Scientist: The target is a DUF305 domain-containing protein from Methylobacteriaceae, with this sequence: MQGGEHSRGMQGGSMQGMQGQSAQGMQGMTMQNMNQVQQEFHASMQKMNQEMMQGMMDPDPGKAWMKQMIAHHQGAVEMSEIVLKHSKDDDVVKEARKTKEQNEKDMKELQAELRRKER

The starting binder is a nanobody, numbered sequentially along its chain: QVQLVESGGGLVQPGGSLRLSCAASGFTISFAAMGWYRQAPGKQRELVARFNRYGSIEYADSVKGRFTISGDNAKNTVYLQMNSLKPEDTAVYYCNADVFDISGAGETYNYWGQGTQVTVSS

Predicted starting complex, target first:
Amino acid sequence: MQGGEHSRGMQGGSMQGMQGQSAQGMQGMTMQNMNQVQQEFHASMQKMNQEMMQGMMDPDPGKAWMKQMIAHHQGAVEMSEIVLKHSKDDDVVKEARKTKEQNEKDMKELQAELRRKER
Amino acid sequence: QVQLVESGGGLVQPGGSLRLSCAASGFTISFAAMGWYRQAPGKQRELVARFNRYGSIEYADSVKGRFTISGDNAKNTVYLQMNSLKPEDTAVYYCNADVFDISGAGETYNYWGQGTQVTVSS
Repeated sequence: MQGGEHSRGMQGGSMQGMQGQSAQGMQGMTMQNMNQVQQEFHASMQKMNQEMMQGMMDPDPGKAWMKQMIAHHQGAVEMSEIVLKHSKDDDVVKEARKTKEQNEKDMKELQAELRRKER
Repeated sequence: QVQLVESGGGLVQPGGSLRLSCAASGFTISFAAMGWYRQAPGKQRELVARFNRYGSIEYADSVKGRFTISGDNAKNTVYLQMNSLKPEDTAVYYCNADVFDISGAGETYNYWGQGTQVTVSS
């Protein structure tokens, strides 16, 4: 749970290189075999999974479903952003932009509905 | 309660170095996009350096090669190492966070620190 639980992602770049935790050191060995784009996808996917698991813990099944879907949409947006930054394939760029926009719209609708139910 | 507390500013001569720290509480920096912004007198606040949740980093052109943003997840702290400082770098430096919080309404919330003054002059 993000509200009650704590987790840390792995990342490429100087931010992750300053961490001293042993579990992240083992993840760093796995990340040493991935290129930068793969590292960015991996970090986004790990956070999406953790956030979906946190969302499922809501005791109201409707809220749990909405939270899981919001986290899923956020992950899809992030993965689309990654490919948009790193790919020059026009067909992929077109699909990723469309996917990002659809997920942003669906996410906003669920956030609005969840906000009403959290009041 | 979310807080961002900057420290490490001060007076330094041109060509000198400073390291700014932003200690975060109330959220985990690895789930946030974190950045440094600056505002010189009479100017608009501008991006200096920012990293997102999946590790991509952006720098303003004016600081590339001189400034480095980094973080320590164990200390929940973001740093800005500033080298080869110039008088043009004189500004109040602000820590900023976009925090995606699934536990509430699943929204992104923006937070600012109070800022720390950096003055580069002889």

Colleague: All the structures and binding effects here are model predictions, so experiments might show something different.

Scientist: Binder A105, in CDR3, rests against target R115. Is this binder improved by A105->D?

Colleague: It appears not; predicted binding is about the same, so the starting binder remains our working design. The pose shifts, and binder I102 picks up target E51. The aspartate only grazes target I70, Q111, L114 and R115, forming no salt bridge despite the nearby arginine.

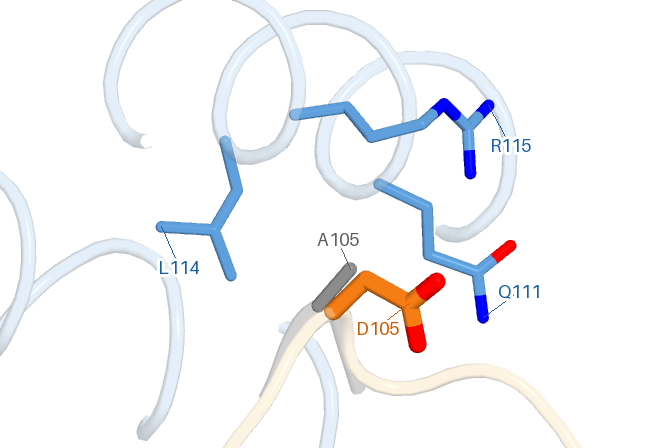
A105->D near target Q111, L114 and R115, with the old side chain gray, the new one orange and target residues blue. Here and below, any dashes link polar atoms that lie close in one sampled model; only those that persist from model to model count as bonds in the text.

Scientist: Binder F100, also in CDR3, packs against target E51, I70 and Q74. What's the binding outcome of F100->W?

Colleague: A large predicted reduction, with no reliable pose. The larger indole ring may not fit between those helical residues. F100 stays.

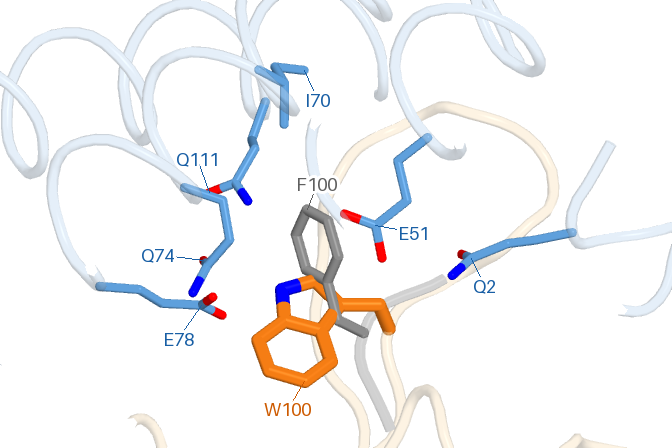
F100->W overlaid on the earlier pose, with target E51, I70 and Q74.

Scientist: In CDR2, binder R53 forms salt bridges with target E51 and E78, lies against target K47 and makes a backbone hydrogen bond to it. Binder G104 just brushes target K67, L114 and E118. Does a variant with R53->G and G104->R bind less or more avidly than the working design?

Colleague: Much less avidly, by prediction, and it finds no convincing placement. Losing the salt bridges is a plausible cause, but this variant can't separate the two changes. Neither is kept.

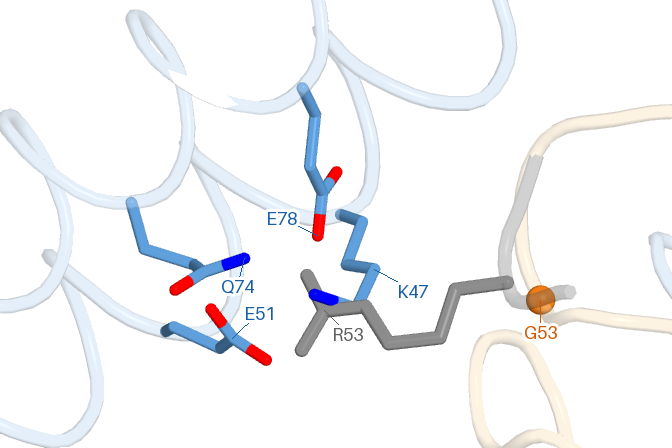
R53->G with target K47, E51, Q74 and E78.

Scientist: Does R53->S alone, at that same salt-bridging position, weaken or strengthen the association?

Colleague: It is predicted to weaken it, again leaving the pose uncertain. Serine is short and uncharged, so it presumably can't bridge the target's glutamates as arginine does. We keep R53.

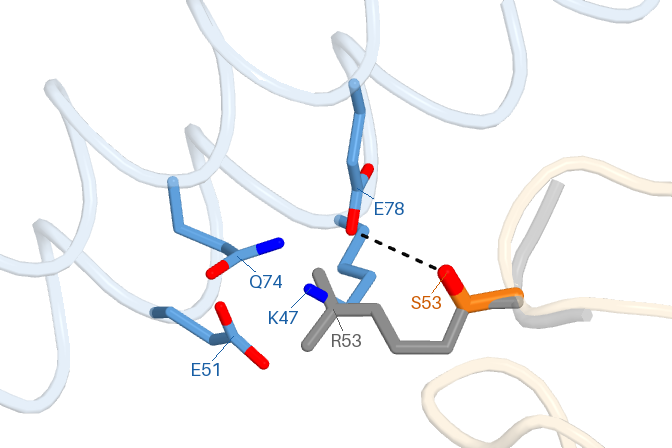
R53->S with target K47, E51, Q74 and E78.

Scientist: Binder E107, in CDR3, contacts target Q111 and forms a salt bridge with target R115. Is the binder improved by E107->W?

Colleague: It appears not; computed binding hardly moves, and E107 stays. Tryptophan keeps the Q111 contact but loses the salt bridge. The pose shifts, bringing binder F51 against target M1 and binder I102 against target E51. Either the salt bridge contributes little or those contacts compensate.

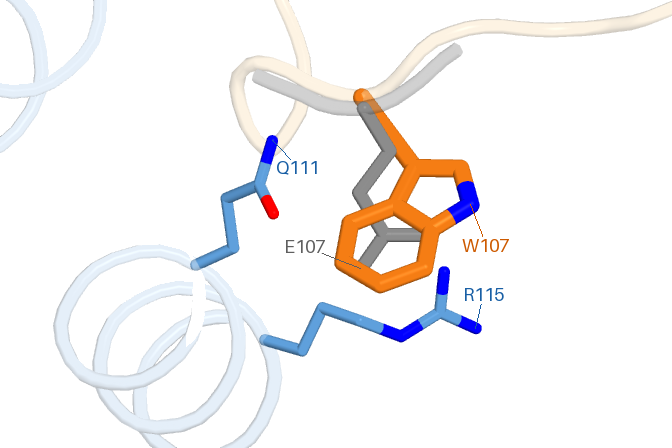
E107->W with target Q111 and R115.

Scientist: Binder I102, in CDR3, sits against target Q54, K67, I70 and A71. What's the outcome of I102->E?

Colleague: A steep drop in predicted binding, with no dependable pose, so we discard it. Target I70 and A71 offer a nonpolar surface, and burying a carboxylate there probably costs more than nearby K67 could repay.

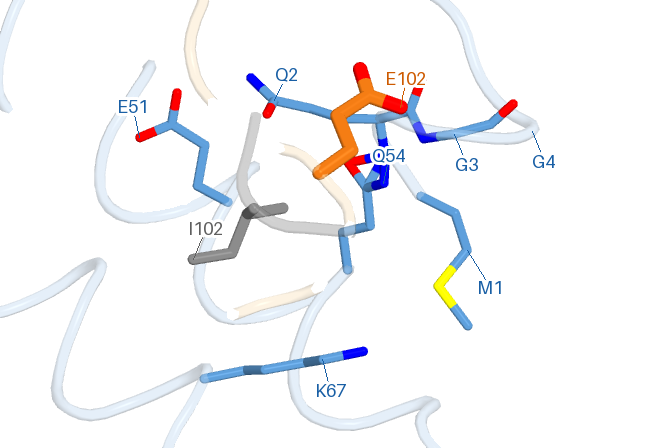
I102->E overlaid on the earlier pose, with target E51, Q54 and K67 among the residues drawn.

Scientist: Binder S30, in CDR1, makes only glancing contact with target K47. Does the S30->N variant bind less or more avidly?

Colleague: About equally avidly in the model. The pose shifts and N30 makes a backbone hydrogen bond to K47. An exposed hydrogen bond may merely replace one with water, which could explain the lack of gain. S30 stays.

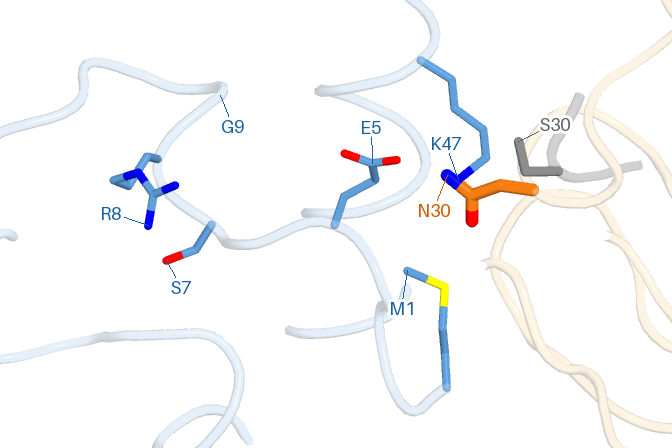
S30->N with target K47 and residues near the target's N-terminus.

Scientist: Take binder S30 again, beside target K47, and binder F100, against target E51, I70 and Q74. Does combining S30->T and F100->L weaken or strengthen the association?

Colleague: It weakens it greatly in the prediction, and no trustworthy pose emerges. Threonine adds a branch near the backbone, and leucine removes an aromatic ring, but we can't tell whether one change or the combination is responsible. The pair is dropped.

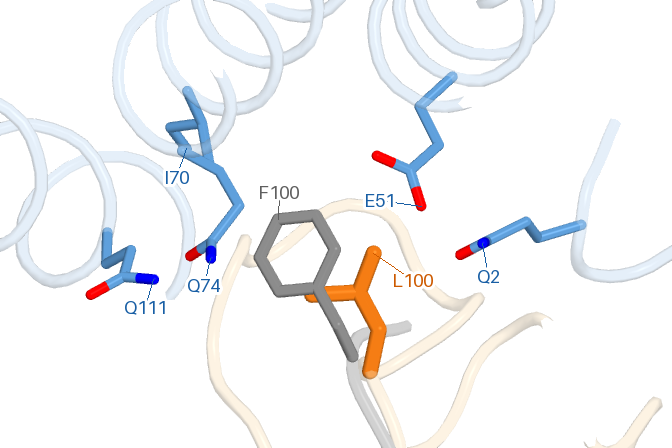
F100->L overlaid on the earlier pose, with target E51, I70 and Q74.

Scientist: Binder F51 and I57, both in CDR2, have no steady contact with the target. Is the binder improved by F51->M with I57->T?

Colleague: It appears so; predicted binding improves, and both enter the working design. M51 still makes no steady contact, T57 lightly touches target K85, and binder R53 now packs against target E78 as well as pairing with its charge. The changes may help seat CDR2, though neither can be credited individually.

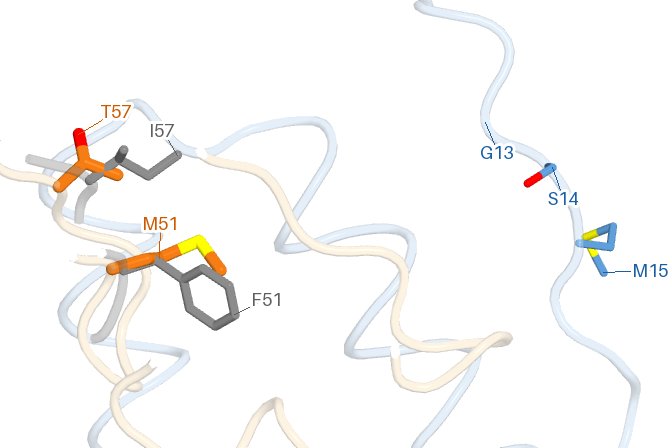
I57->T and F51->M, with target G13, S14 and M15.

Scientist: Binder F31, in CDR1, now lies against target K47 and Q50, while binder D98, in CDR3, makes no lasting contact. What's the outcome of F31->W with D98->E?

Colleague: A predicted improvement, and we carry both forward. W31 covers target E51 as well as K47 and Q50, while E98 has no steady contact either. A broader ring plausibly suits the carbon stretches of those long polar side chains, but E98 could also be helping indirectly.

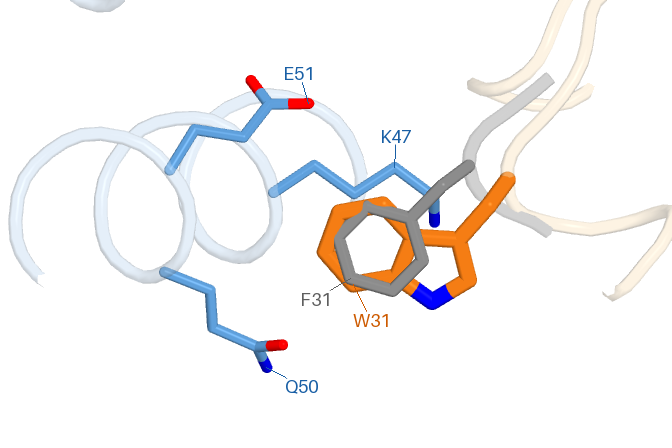
F31->W with target K47, Q50 and E51.

Scientist: Binder F100 still meets target E51, I70 and Q74. Does the F100->T variant bind less or more avidly?

Colleague: Far less avidly, according to the model, which can't place it with confidence. Threonine is probably too short and polar to fill that space. With the tryptophan result, this suggests that size matters in both directions. We reject it.

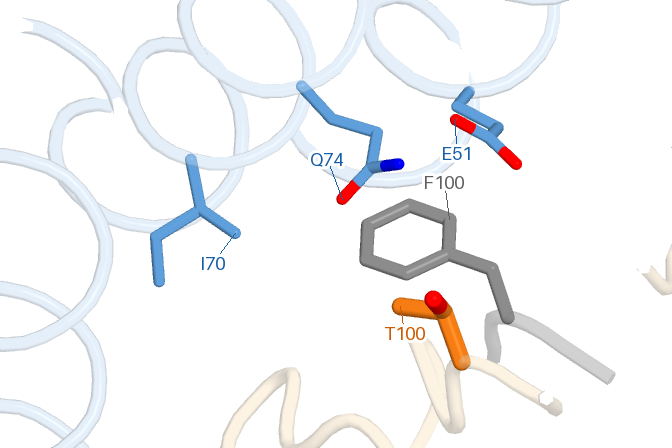
F100->T with target E51, I70 and Q74.

Scientist: Binder W31 covers target K47, Q50 and E51, and binder S56, in CDR2, hydrogen-bonds to target K85. Does W31->F with S56->D weaken or strengthen the association?

Colleague: It is expected to weaken it sharply, with no settled pose, so neither is kept. Earlier designs docked with F31, which casts some suspicion on aspartate: it could pair with K85, but the same target helix also carries acidic E78 and E81. Still, neither change is isolated here.

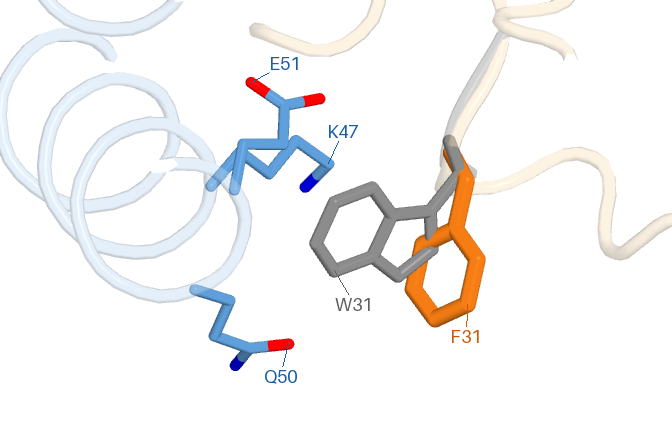
W31->F overlaid on the earlier pose, with target K47, Q50 and E51.

Scientist: Back to binder A105, against target R115. Is the binder improved by A105->G?

Colleague: It appears not; predicted binding is essentially level, and alanine stays. The pose shifts, and glycine only skims target I70, Q111 and L114. As with aspartate, the result suggests that the alanine's contact with R115 matters little.

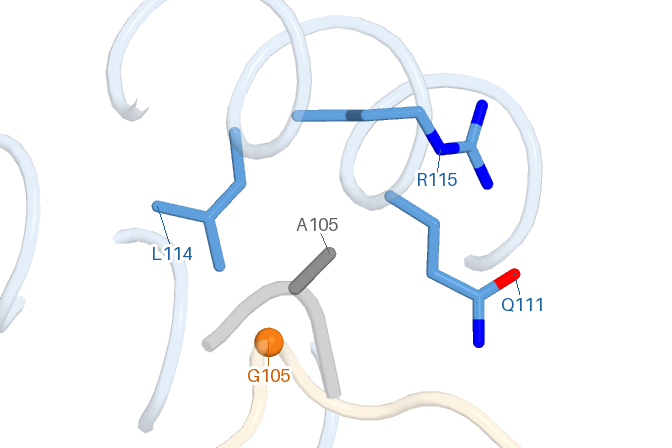
A105->G with target Q111, L114 and R115.

Scientist: Binder Y54, in CDR2, packs against target E40, S44, E78 and I82 and hydrogen-bonds to target E81. What's the outcome of Y54->P?

Colleague: A large computed reduction, without a credible pose. Proline removes both the broad ring and the hydroxyl, and it constrains the backbone beside binder R53. Any of these could contribute. Y54 stays.

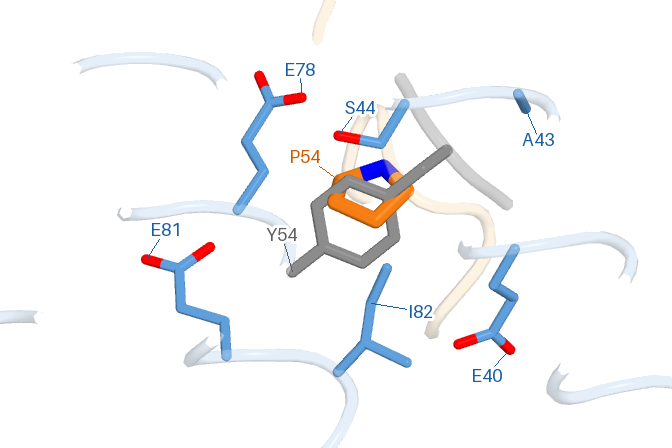
Y54->P overlaid on the earlier pose, with target E40, S44, E78, E81 and I82.

Scientist: Binder N52, in CDR2, has no steady target contact. Does the N52->T variant bind less or more avidly?

Colleague: More avidly, by prediction, so T52 joins the working design. It makes no steady contact either, so the contacts don't explain the gain. It might favor a loop shape that presents binder R53 and Y54 well.

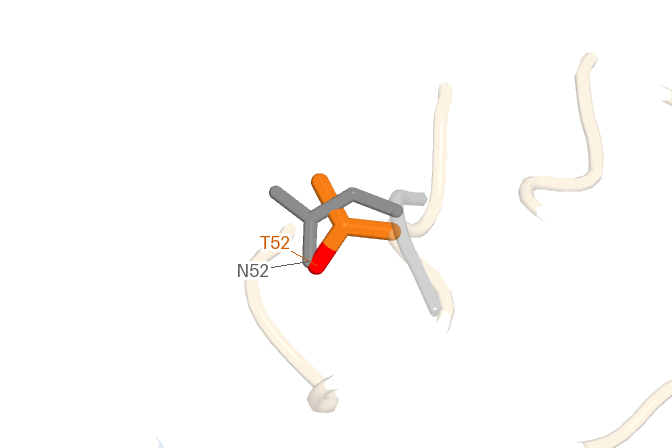
N52->T, with no target residue close enough to be drawn.

Scientist: With T52 in place, binder A105 still rests on target R115. Does A105->G weaken or strengthen the association in this setting?

Colleague: It does neither appreciably in the model. Glycine again just brushes target I70, Q111 and L114, reinforcing the impression of a tolerant position. We retain alanine.

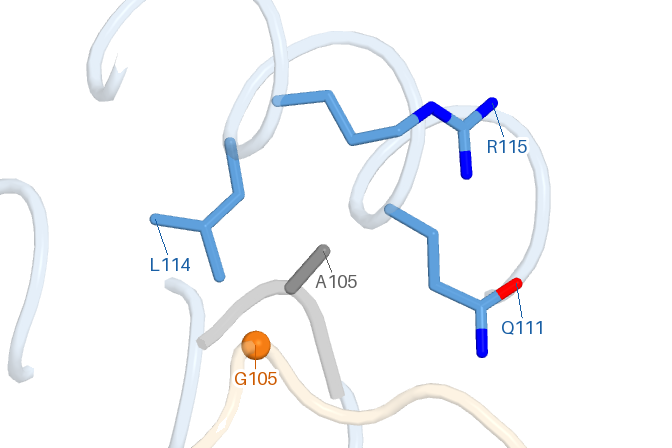
A105->G in the T52 design, with target Q111, L114 and R115.

Scientist: Binder G104 is in faint contact with target K67, L114 and E118. Is the binder improved by G104->R alone?

Colleague: It appears not; predicted binding is much the same, and G104 stays. Arginine finds no steady partner, even with E118 nearby, and binder I102 loses its contact with target I70. This tolerance points toward R53->G as the main problem in the earlier pair, although the surrounding design has changed.

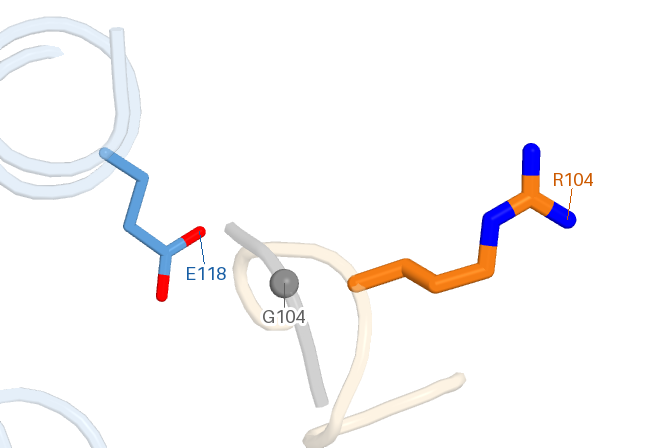
G104->R with target E118.

Scientist: Binder F100 now packs against target E51, I70, A71 and Q74. What's the outcome of F100->L alone?

Colleague: A predicted improvement, and we keep it. Leucine sits against target Q74 and M107, and the contacts along CDR3 rearrange. Binder G104 gains a backbone hydrogen bond to target K67, binder T108 hydrogen-bonds to target Q111, and binder E107 trades packing on Q111 for packing on target R115. Binder I102 loses its K67 contact, and binder A105 its R115 contact.

Leucine may let the loop settle better while supplying the nonpolar bulk that threonine lacks. Its earlier poor showing with S30->T could reflect that partner or the different working design at the time.

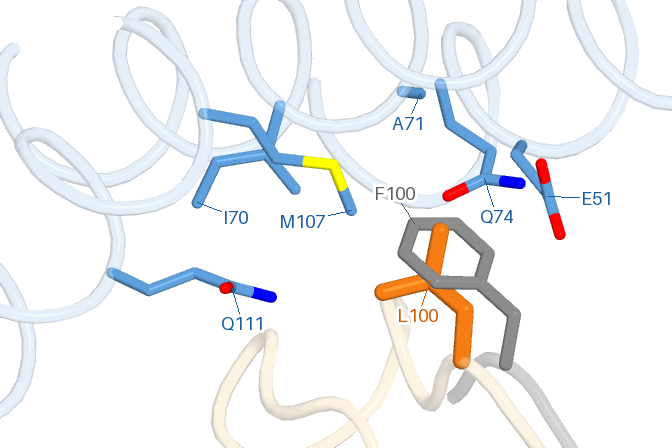
F100->L with target E51, I70, A71, Q74, M107 and Q111.

Scientist: Which design is best overall?

Colleague: This one, carrying F31->W, F51->M, N52->T, I57->T, D98->E and F100->L. It is predicted to bind far better than the starting nanobody, with moderate confidence in the modelled interface.

Its sequence is: QVQLVESGGGLVQPGGSLRLSCAASGFTISWAAMGWYRQAPGKQRELVARMTRYGSTEYADSVKGRFTISGDNAKNTVYLQMNSLKPEDTAVYYCNAEVLDISGAGETYNYWGQGTQVTVSS

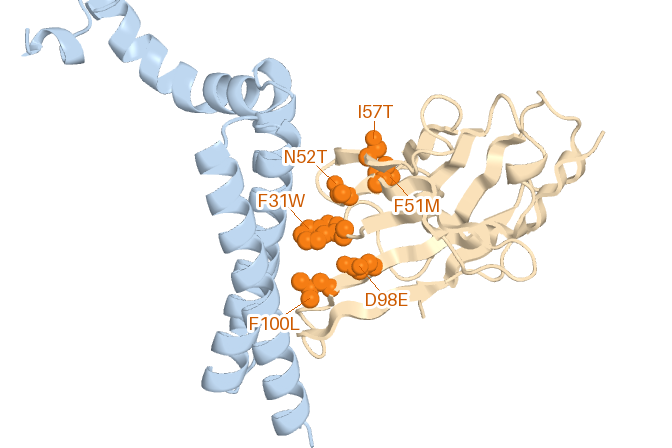
The whole final complex, with the target pale blue, the binder pale orange and side chains that differ from the start as orange spheres.

Scientist: So what does this target want from a binder?

Colleague: The predictions favor a binder that lies across its helices with both charged and nonpolar contacts. In CDR2, they favor arginine at 53, bridging target E51 and E78, and tyrosine at 54, covering the surface around target S44 and I82 and hydrogen-bonding to E81. Binder S56 and the backbone of T57 add hydrogen bonds to target K85. In CDR1, a broad aromatic at 31 suits target K47, Q50 and E51, though tryptophan's gain came together with E98.

In CDR3, they favor a medium-sized hydrophobic residue at 100, leucine in this setting, against target Q74 and M107, and nonpolar isoleucine at 102 against target I70 and A71. Binder positions 104, 105 and 107 tolerate the single changes tried, without gaining from them. Residues with no steady contact also deserve attention, as T52 shows.

The predictions argue against a small neutral residue at binder position 53, proline at 54, tryptophan or threonine at 100, and a negative charge at 102. S30->T and S56->D remain suspect, since each appears only in a pair predicted to bind much worse.